# Fitting a nanobody to a RimJ/RimL acetyltransferase

How do you grip a surface made largely of polar loops, where acidic and basic side chains sit close together and hydrophobic footholds are few? Any polar group that a binder covers gives up water and needs a new partner. That is the problem at this site on a RimJ/RimL family protein N-acetyltransferase from Jiangella.

Target sequence: MRDAGHTTLVTDRLLLRRPQPDDVEIIYDIYRDPRASEYNPSNLLRDRYGAESLYDSWDSHWRTEGFGYWTVLRHESDRPVGFCGLKYMWFHNDQVTNLFYGFDPTWWGRGLAAEAARAAVDWAAKHLPGVAVVARIRPDNTASQRVAVRAGLNRAEHLDGLGFDGLEWVYVTP

Starting nanobody (VHH): QVQLVESGGGLVQAEGSLRLSCLVSGDVPNMNVMGWYRQAPGKQREFVARIIGEDRTFYADSVRGRFTISKDNSKKTLYLQMGSLQPEDTAVYYCRLELQLSYWGQGTQVTVSS

In silico complex, binder last:
């Protein structure tokens, strides 16, 4: 495929690459921290096997679809700061992608999630034309809502619904 | 088939210099994101330097100011100029290319004697 080299995304501060087995430790470190799961307690990991299961699921999407959630690094480091990306899902009888972002709490407040999410949304606009990008965010999670808006998504109140941890507000690409 | 081959390693006295090269062979769509890593005996592989595009360069704190990463797209070669070498820089140095998959070279040994 001629496009194999475009699945790594580069921003001003960040490198987004396909997850690798060594990233399981970072998945576990982030999602064992209760701060990272404050608004979605069902995401809290109790052990490393949960992180391995997440990685396997993420890698499966990469294998079958050629894209997925990216491991996010700063340019000057190889220790990931978080994850951000897209996975296909069915939503209100349409195939869309779900926008995901989850970052190490020690890196919050620096605009990194918004920068990564924007790169993912721009990638989708170019490579998945006609497929909406959707974020589903708890109403109290105002930081995550700001990330979705900065990534170019708009509030879509008519699509709101219940998720596993309660009511979710929906943001969608235009 | 993509292959990366490092060269230029060797034995050098402390405060000395070496230049490492990494030849990229095969049909690659780009060389946009490349880097150098190293692994000392008994330690995990660690990041050394990264180059993005033609001239955006980034360095680990331990080598900033002493090492310079560069590349020559026409020769399909990545370079690492290492100066002010210290015994703790002793390691196998690896070249890496980021495409959909990450490609690694086999490494070149750098040994810095005190």
């Amino acid at each position: 495929m001629r496009d194999a080299g475009h699945t790594t995304l580069v921003t001003d501060r960040l490198l987004l690459r396909r997850p690798q087995p060594d990233d399981v430790e970072i998945i576990y470190d982030i999602y064992r921290d209760p701060r990272a799961s404050e608004y979605n307690p069902s995401n809290l990991l109790r052990d490393r096997y949960g992180a391995e299961s997440l990685y396997d699921s993420w890698d499966s999407h990469w294998r079958t679809e050629g894209f997925g959630y990216w491991t996010v690094l700063r340019h000057e480091s190889d220790r990931p700061v978080g994850f951000c990306g897209l996975k296909y899902m069915w939503f209100h009888n349409d195939q869309v992608t779900n926008l995901f972002y989850g970052f190490d709490p020690t890196w919050w407040g620096r605009g990194l999630a918004a920068e990564a999410a924007r790169a993912a949304v721009d990638w989708a606009a170019k490579h998945l034309p006609g497929v909406a990008v959707v974020a589903r965010i708890r109403p109290d999670n105002t930081a995550s809502q700001r990330v979705a808006v900065r990534a170019g998504l708009n509030r879509a109140e008519h699509l709101d619904g219940l998720g596993f941890d309660g009511l979710e507000w929906v943001y969608v690409t235009p | 088939q993509v292959q990366l081959v490092e060269s230029g390693g060797g034995l050098v006295q402390a405060e000395g210099s070496l230049r490492l090269s990494c030849l990229v062979s095969g049909d690659v769509p780009n060389m946009n994101v490349m880097g150098w890593y190293r692994q000392a005996p008994g330690k995990q592989r660690e990041f050394v330097a990264r180059i993005i595009g033609e001239d955006r360069t980034f360095y680990a704190d331990s080598v900033r100011g002493r090492f310079t990463i560069s590349k020559d797209n026409s020769k399909k070669t990545l370079y690492l100029q290492m100066g002010s070498l210290q015994p703790e820089d002793t390691a196998v140095y690896y070249c890496r290319l980021e495409l959909q998959l990450s490609y690694w070279g086999q490494g070149t040994q750098v040994t810095v004697s005190s």

The structures and effects described here are all computed predictions, and none has been checked by experiment. Numbering runs sequentially along each chain, without an antibody scheme. Each design adds one substitution to the running best, and residues are the binder's unless marked as the target's.

## CDR2 and its flank

Y59H earns a flag for a predicted gain in affinity. The tyrosine, at the end of CDR2, only grazes target E76, and histidine makes no lasting contact. Over in CDR3, L101 now rests against target R18, but nothing local explains the gain. H59 is carried forward.

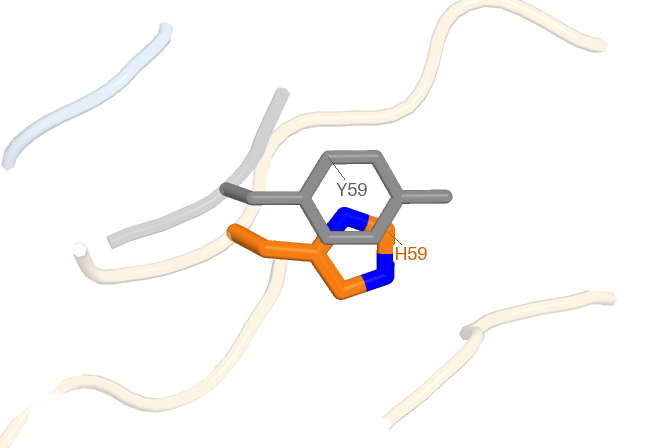
Y59H, with the old side chain gray and the new one orange; target residues, blue in close-ups, are too distant to be drawn here. Only one of the repeated predictions is pictured each time, with dashes for its possible hydrogen bonds; the description keeps to bonds found in a majority of the models.

Introduce I52V and you get an improvement in predicted binding. Both side chains sit against target V10 and H75, so valine keeps the same partners with one carbon fewer. Nearby R56 loses its hydrogen bond to target H75. The smaller branched residue may simply fit this space better, and V52 joins the running best.

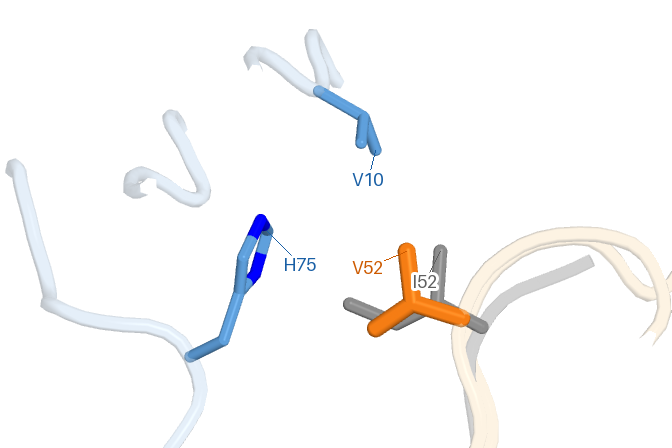
I52V beside target V10 and H75.

## CDR3 and the target's N-terminal region

The binder carrying Q100E is predicted to underperform the running best. Glutamine hydrogen-bonds to target R18 and the backbone of target G66, lies against target W62, and bonds through its own backbone to target D3. Glutamate keeps the tryptophan contact and forms a salt bridge with the arginine, but its backbone bond shifts to target A4 and the glycine bond disappears. L99 also leaves target G5. A likely cost is the amide's hydrogen-bond donor, which a carboxylate lacks, so Q100 stays.

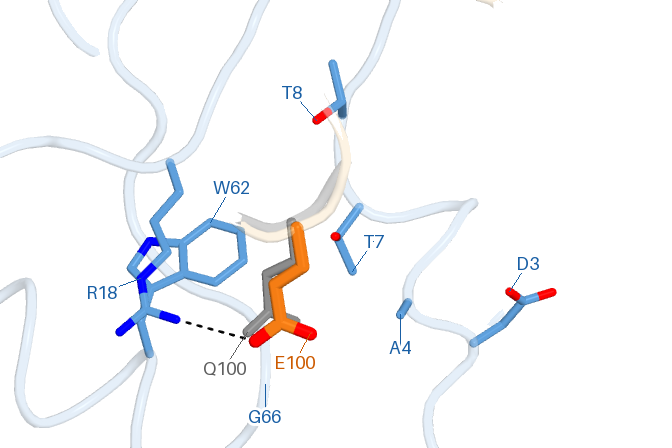
Q100E among target residues including D3, A4, R18, W62 and G66.

Think of E98I as an upgrade to modelled binding. Glutamate only brushes target T8, R17 and Q20, and isoleucine is just as lightly engaged with target T8, L15 and R17. However, R96 gains a salt bridge to target D78. Removing a nearby negative charge may free that arginine to pair across the interface. I98 is kept.

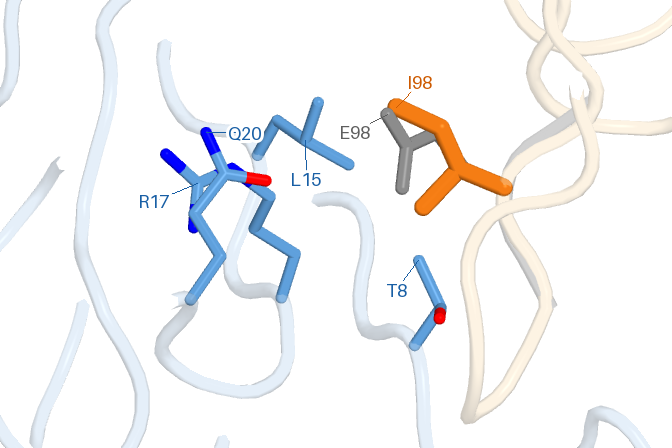
E98I near target T8, L15, R17 and Q20.

With L101I, the binder is expected to hold the target far less tightly. Leucine leans on target R18 and makes a backbone hydrogen bond to target D3, while isoleucine keeps neither. Q100 picks up target T7, but P29 loses target A4 and L99 loses target D3 and G5. Branching closer to the backbone may disturb the whole loop, and leucine is retained.

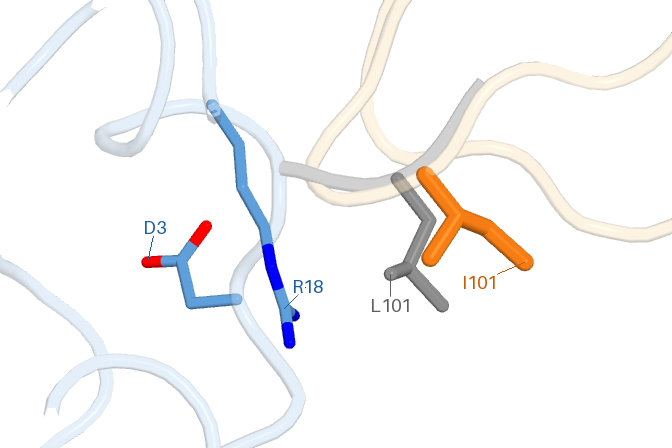
L101I with target D3 and R18.

The flag on R96S is a large predicted loss of affinity. Although arginine sits near the like charge of target R17, it hydrogen-bonds to target Q20 and pairs with target D78. Serine reaches none of them. I98 settles against target R17, but L99 and Q100 lose contacts near the target's N-terminus. The arginine's polar bonds apparently outweigh any repulsion, so it remains.

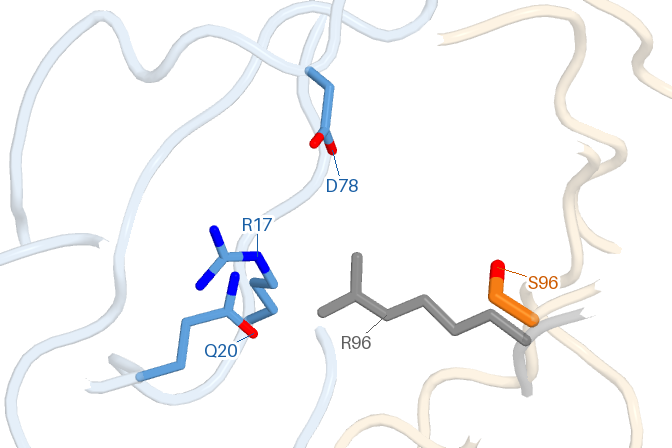
R96S with target R17, Q20 and D78.

Make the substitution Y103F and computed binding declines. Tyrosine both touches and hydrogen-bonds to target D3, whereas phenylalanine has no stable partner. L99 and Q100 also let go of that aspartate, and L99 leaves target G5. Since only a hydroxyl is removed, it probably helps hold this target loop against CDR3. Y103 stays.

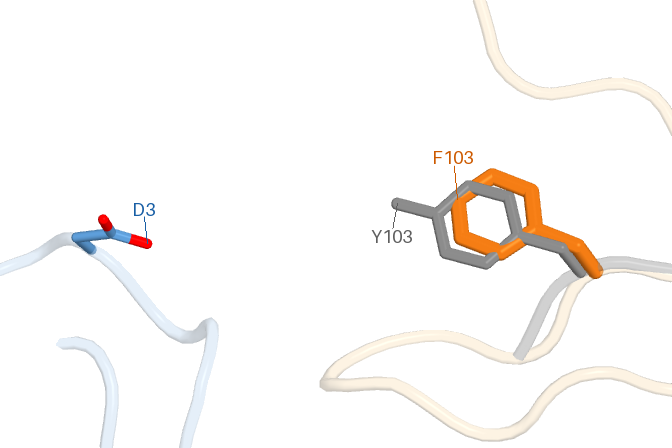
Y103F next to target D3.

## Around target L15 and T8

Here is the binder with R50F, which falls far short of the running best in predicted binding. This CDR2 arginine lies on target L15, hydrogen-bonds to the backbones of target H75 and S77, and forms a salt bridge with target D78. The variant cannot be placed reliably, so its contacts are unknown. A phenyl ring could supply none of those polar bonds, which plausibly explains the loss. R50 is kept.

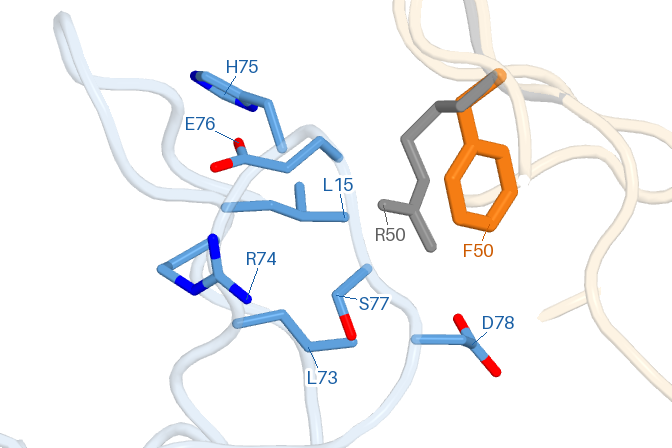
R50F laid onto the earlier design's pose, with target L15 and L73 through D78.

Count L99T as a downgrade to predicted binding. Both CDR3 residues make a backbone hydrogen bond to target T8, but threonine trades leucine's packing against target D3 and G5 for a hydrogen bond to that aspartate. P29 shifts from target A4 to target D3 and G5, and L101 loses both its contacts. The new bond seemingly cannot pay for the rearrangement, so L99 remains.

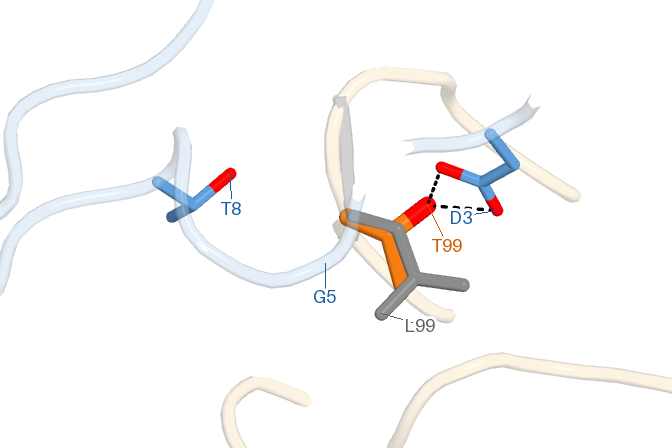
L99T with target D3, G5 and T8.

With I98G, the modelled grip on the target is far weaker, and no trustworthy bound arrangement emerges. Isoleucine merely skims target T8, L15 and R17, so direct contacts do not account for such a drop. Glycine may make CDR3 too flexible to present its other residues. The running best keeps I98.

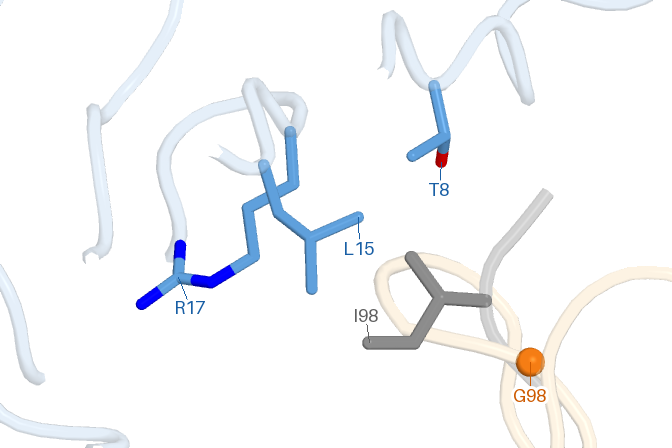
I98G near target T8, L15 and R17.

## CDR2 against target H75

F58H gets flagged for a steep fall in predicted affinity. Phenylalanine covers target H75 and E76, while histidine covers only the first. R56 regains its bond to target H75 but loses the backbone of target D12, V52 leaves target H75, and L99 leaves target G5. The smaller, more polar ring probably seats CDR2 less well, and it is not adopted.

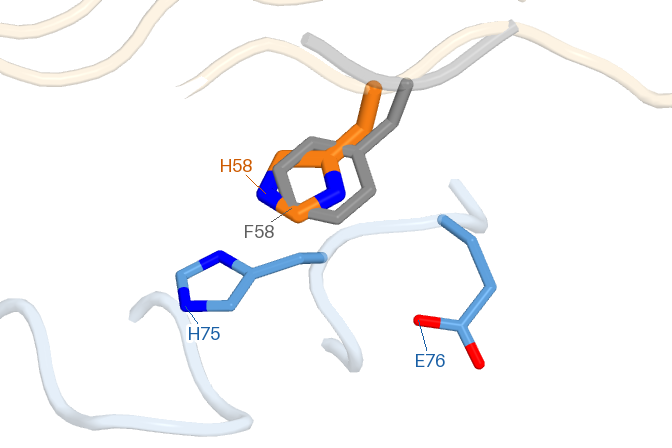
F58H against target H75 and E76.

Put in V52F and the result is a sharp decline in computed binding. Valine nestles against target V10 and H75, but the phenylalanine variant has no dependable placement. Given that valine also beats isoleucine, the likely explanation is a space too small for extra bulk. V52 stays.

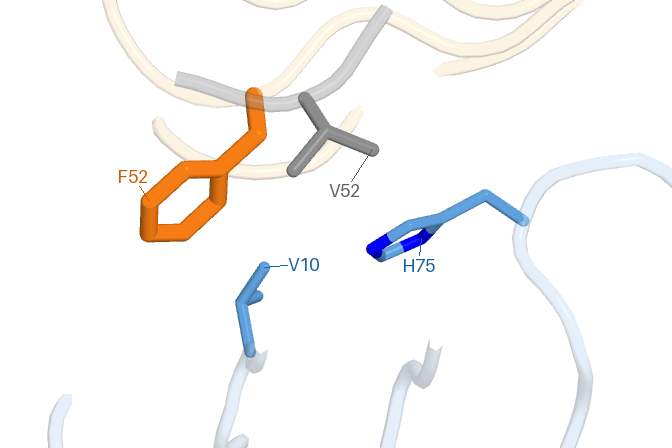
V52F beside target V10 and H75.

The design carrying F58T trails the running best by a wide margin in predicted binding. Threonine still touches target E76 and hydrogen-bonds to the backbone of target H75, but the ring's packing on that histidine is gone. R56 moves against target H75 as V52 leaves it, and framework F47 loses target E76. An added hydrogen bond seems a poor exchange for a broad nonpolar face, so F58 remains.

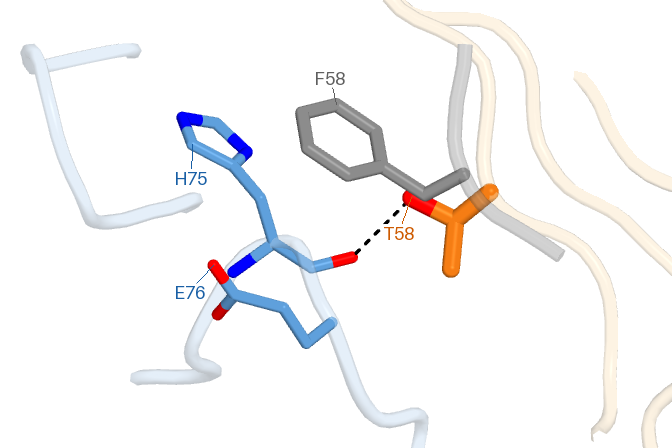
F58T against target H75 and E76.

## The charged loops facing CDR1 and CDR2

Treat D27F as a neutral substitution for predicted binding. The CDR1 aspartate forms a salt bridge with target R2, and phenylalanine finds no steady partner. That ion pair apparently adds little, perhaps because water competes for it near the end of the target chain. The running best is unchanged.

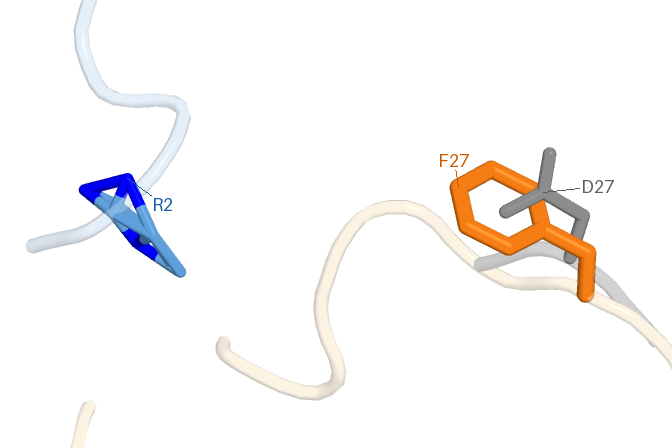
D27F with target R2.

With R56Q, the binder is predicted to bind less tightly. The CDR2 arginine hydrogen-bonds to the backbones of target T11 and D12, while glutamine holds no consistent contact. Glutamine can donate hydrogen bonds too, so the missing ingredient is probably reach, positive charge or both. R56 is retained.

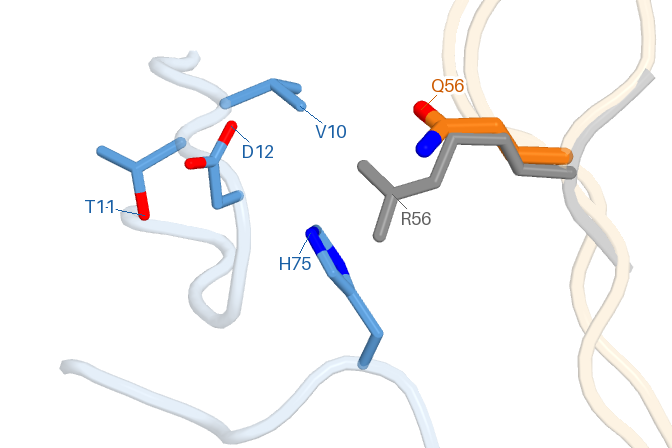
R56Q with target V10, T11, D12 and H75.

Flag F58D as a large loss in expected affinity. Aspartate still contacts target H75 and E76, but it puts a negative charge beside that glutamate. V52 loses target H75, R56 loses the backbone of target T11, and L99 loses target D3. New contacts elsewhere, including a bond from S102 to target Q20, do not appear to compensate. Repulsion may contribute, but histidine and threonine also fare badly, which points to the missing phenyl ring as the shared cause. F58 stays.

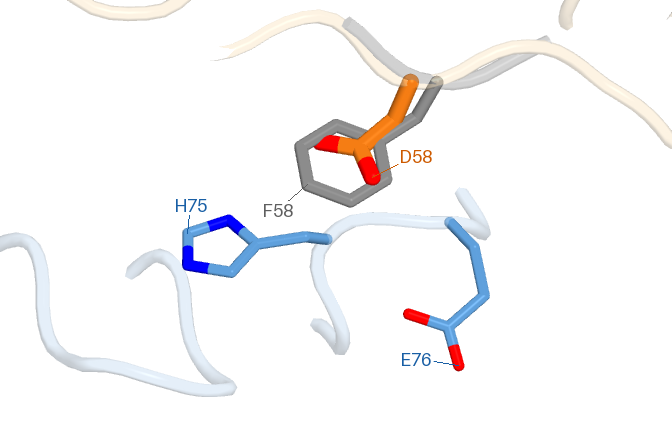
F58D against target H75 and E76.

## The interface as a whole

The best design overall combines I52V, Y59H and E98I, and it is predicted to bind far better than the starting nanobody, with a confidently modelled interface.

Final sequence: QVQLVESGGGLVQAEGSLRLSCLVSGDVPNMNVMGWYRQAPGKQREFVARIVGEDRTFHADSVRGRFTISKDNSKKTLYLQMGSLQPEDTAVYYCRLILQLSYWGQGTQVTVSS

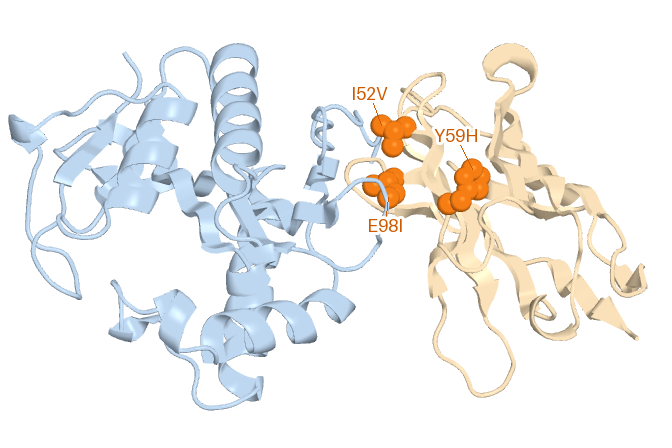
The final complex, with the target pale blue, the binder pale orange and the side chains changed by I52V, Y59H and E98I as orange spheres.

The predictions favor long, positively charged hydrogen-bond donors at three positions: R50 and R96 converge on target D78, and R56 reaches the backbone of target T11 and D12. Around target H75, they favor a small valine at 52 and a phenyl ring at 58. V33, Y37 and F47 also contact the target, though no design varies them, and the preference for H59 is unexplained.

In CDR3, the models favor leucines at 99 and 101, an amide at 100 and a tyrosine hydroxyl at 103, all of which engage target D3. At 98, isoleucine does better than either glutamate or glycine.

On the same evidence, avoid phenylalanine at 50 or 52, smaller polar residues at 58, shorter replacements for the arginines, and β-branching at 99 or 101. Judge any new salt bridge or hydrogen bond by what it displaces, since at 58, 99 and 100 gaining one comes with weaker predicted binding.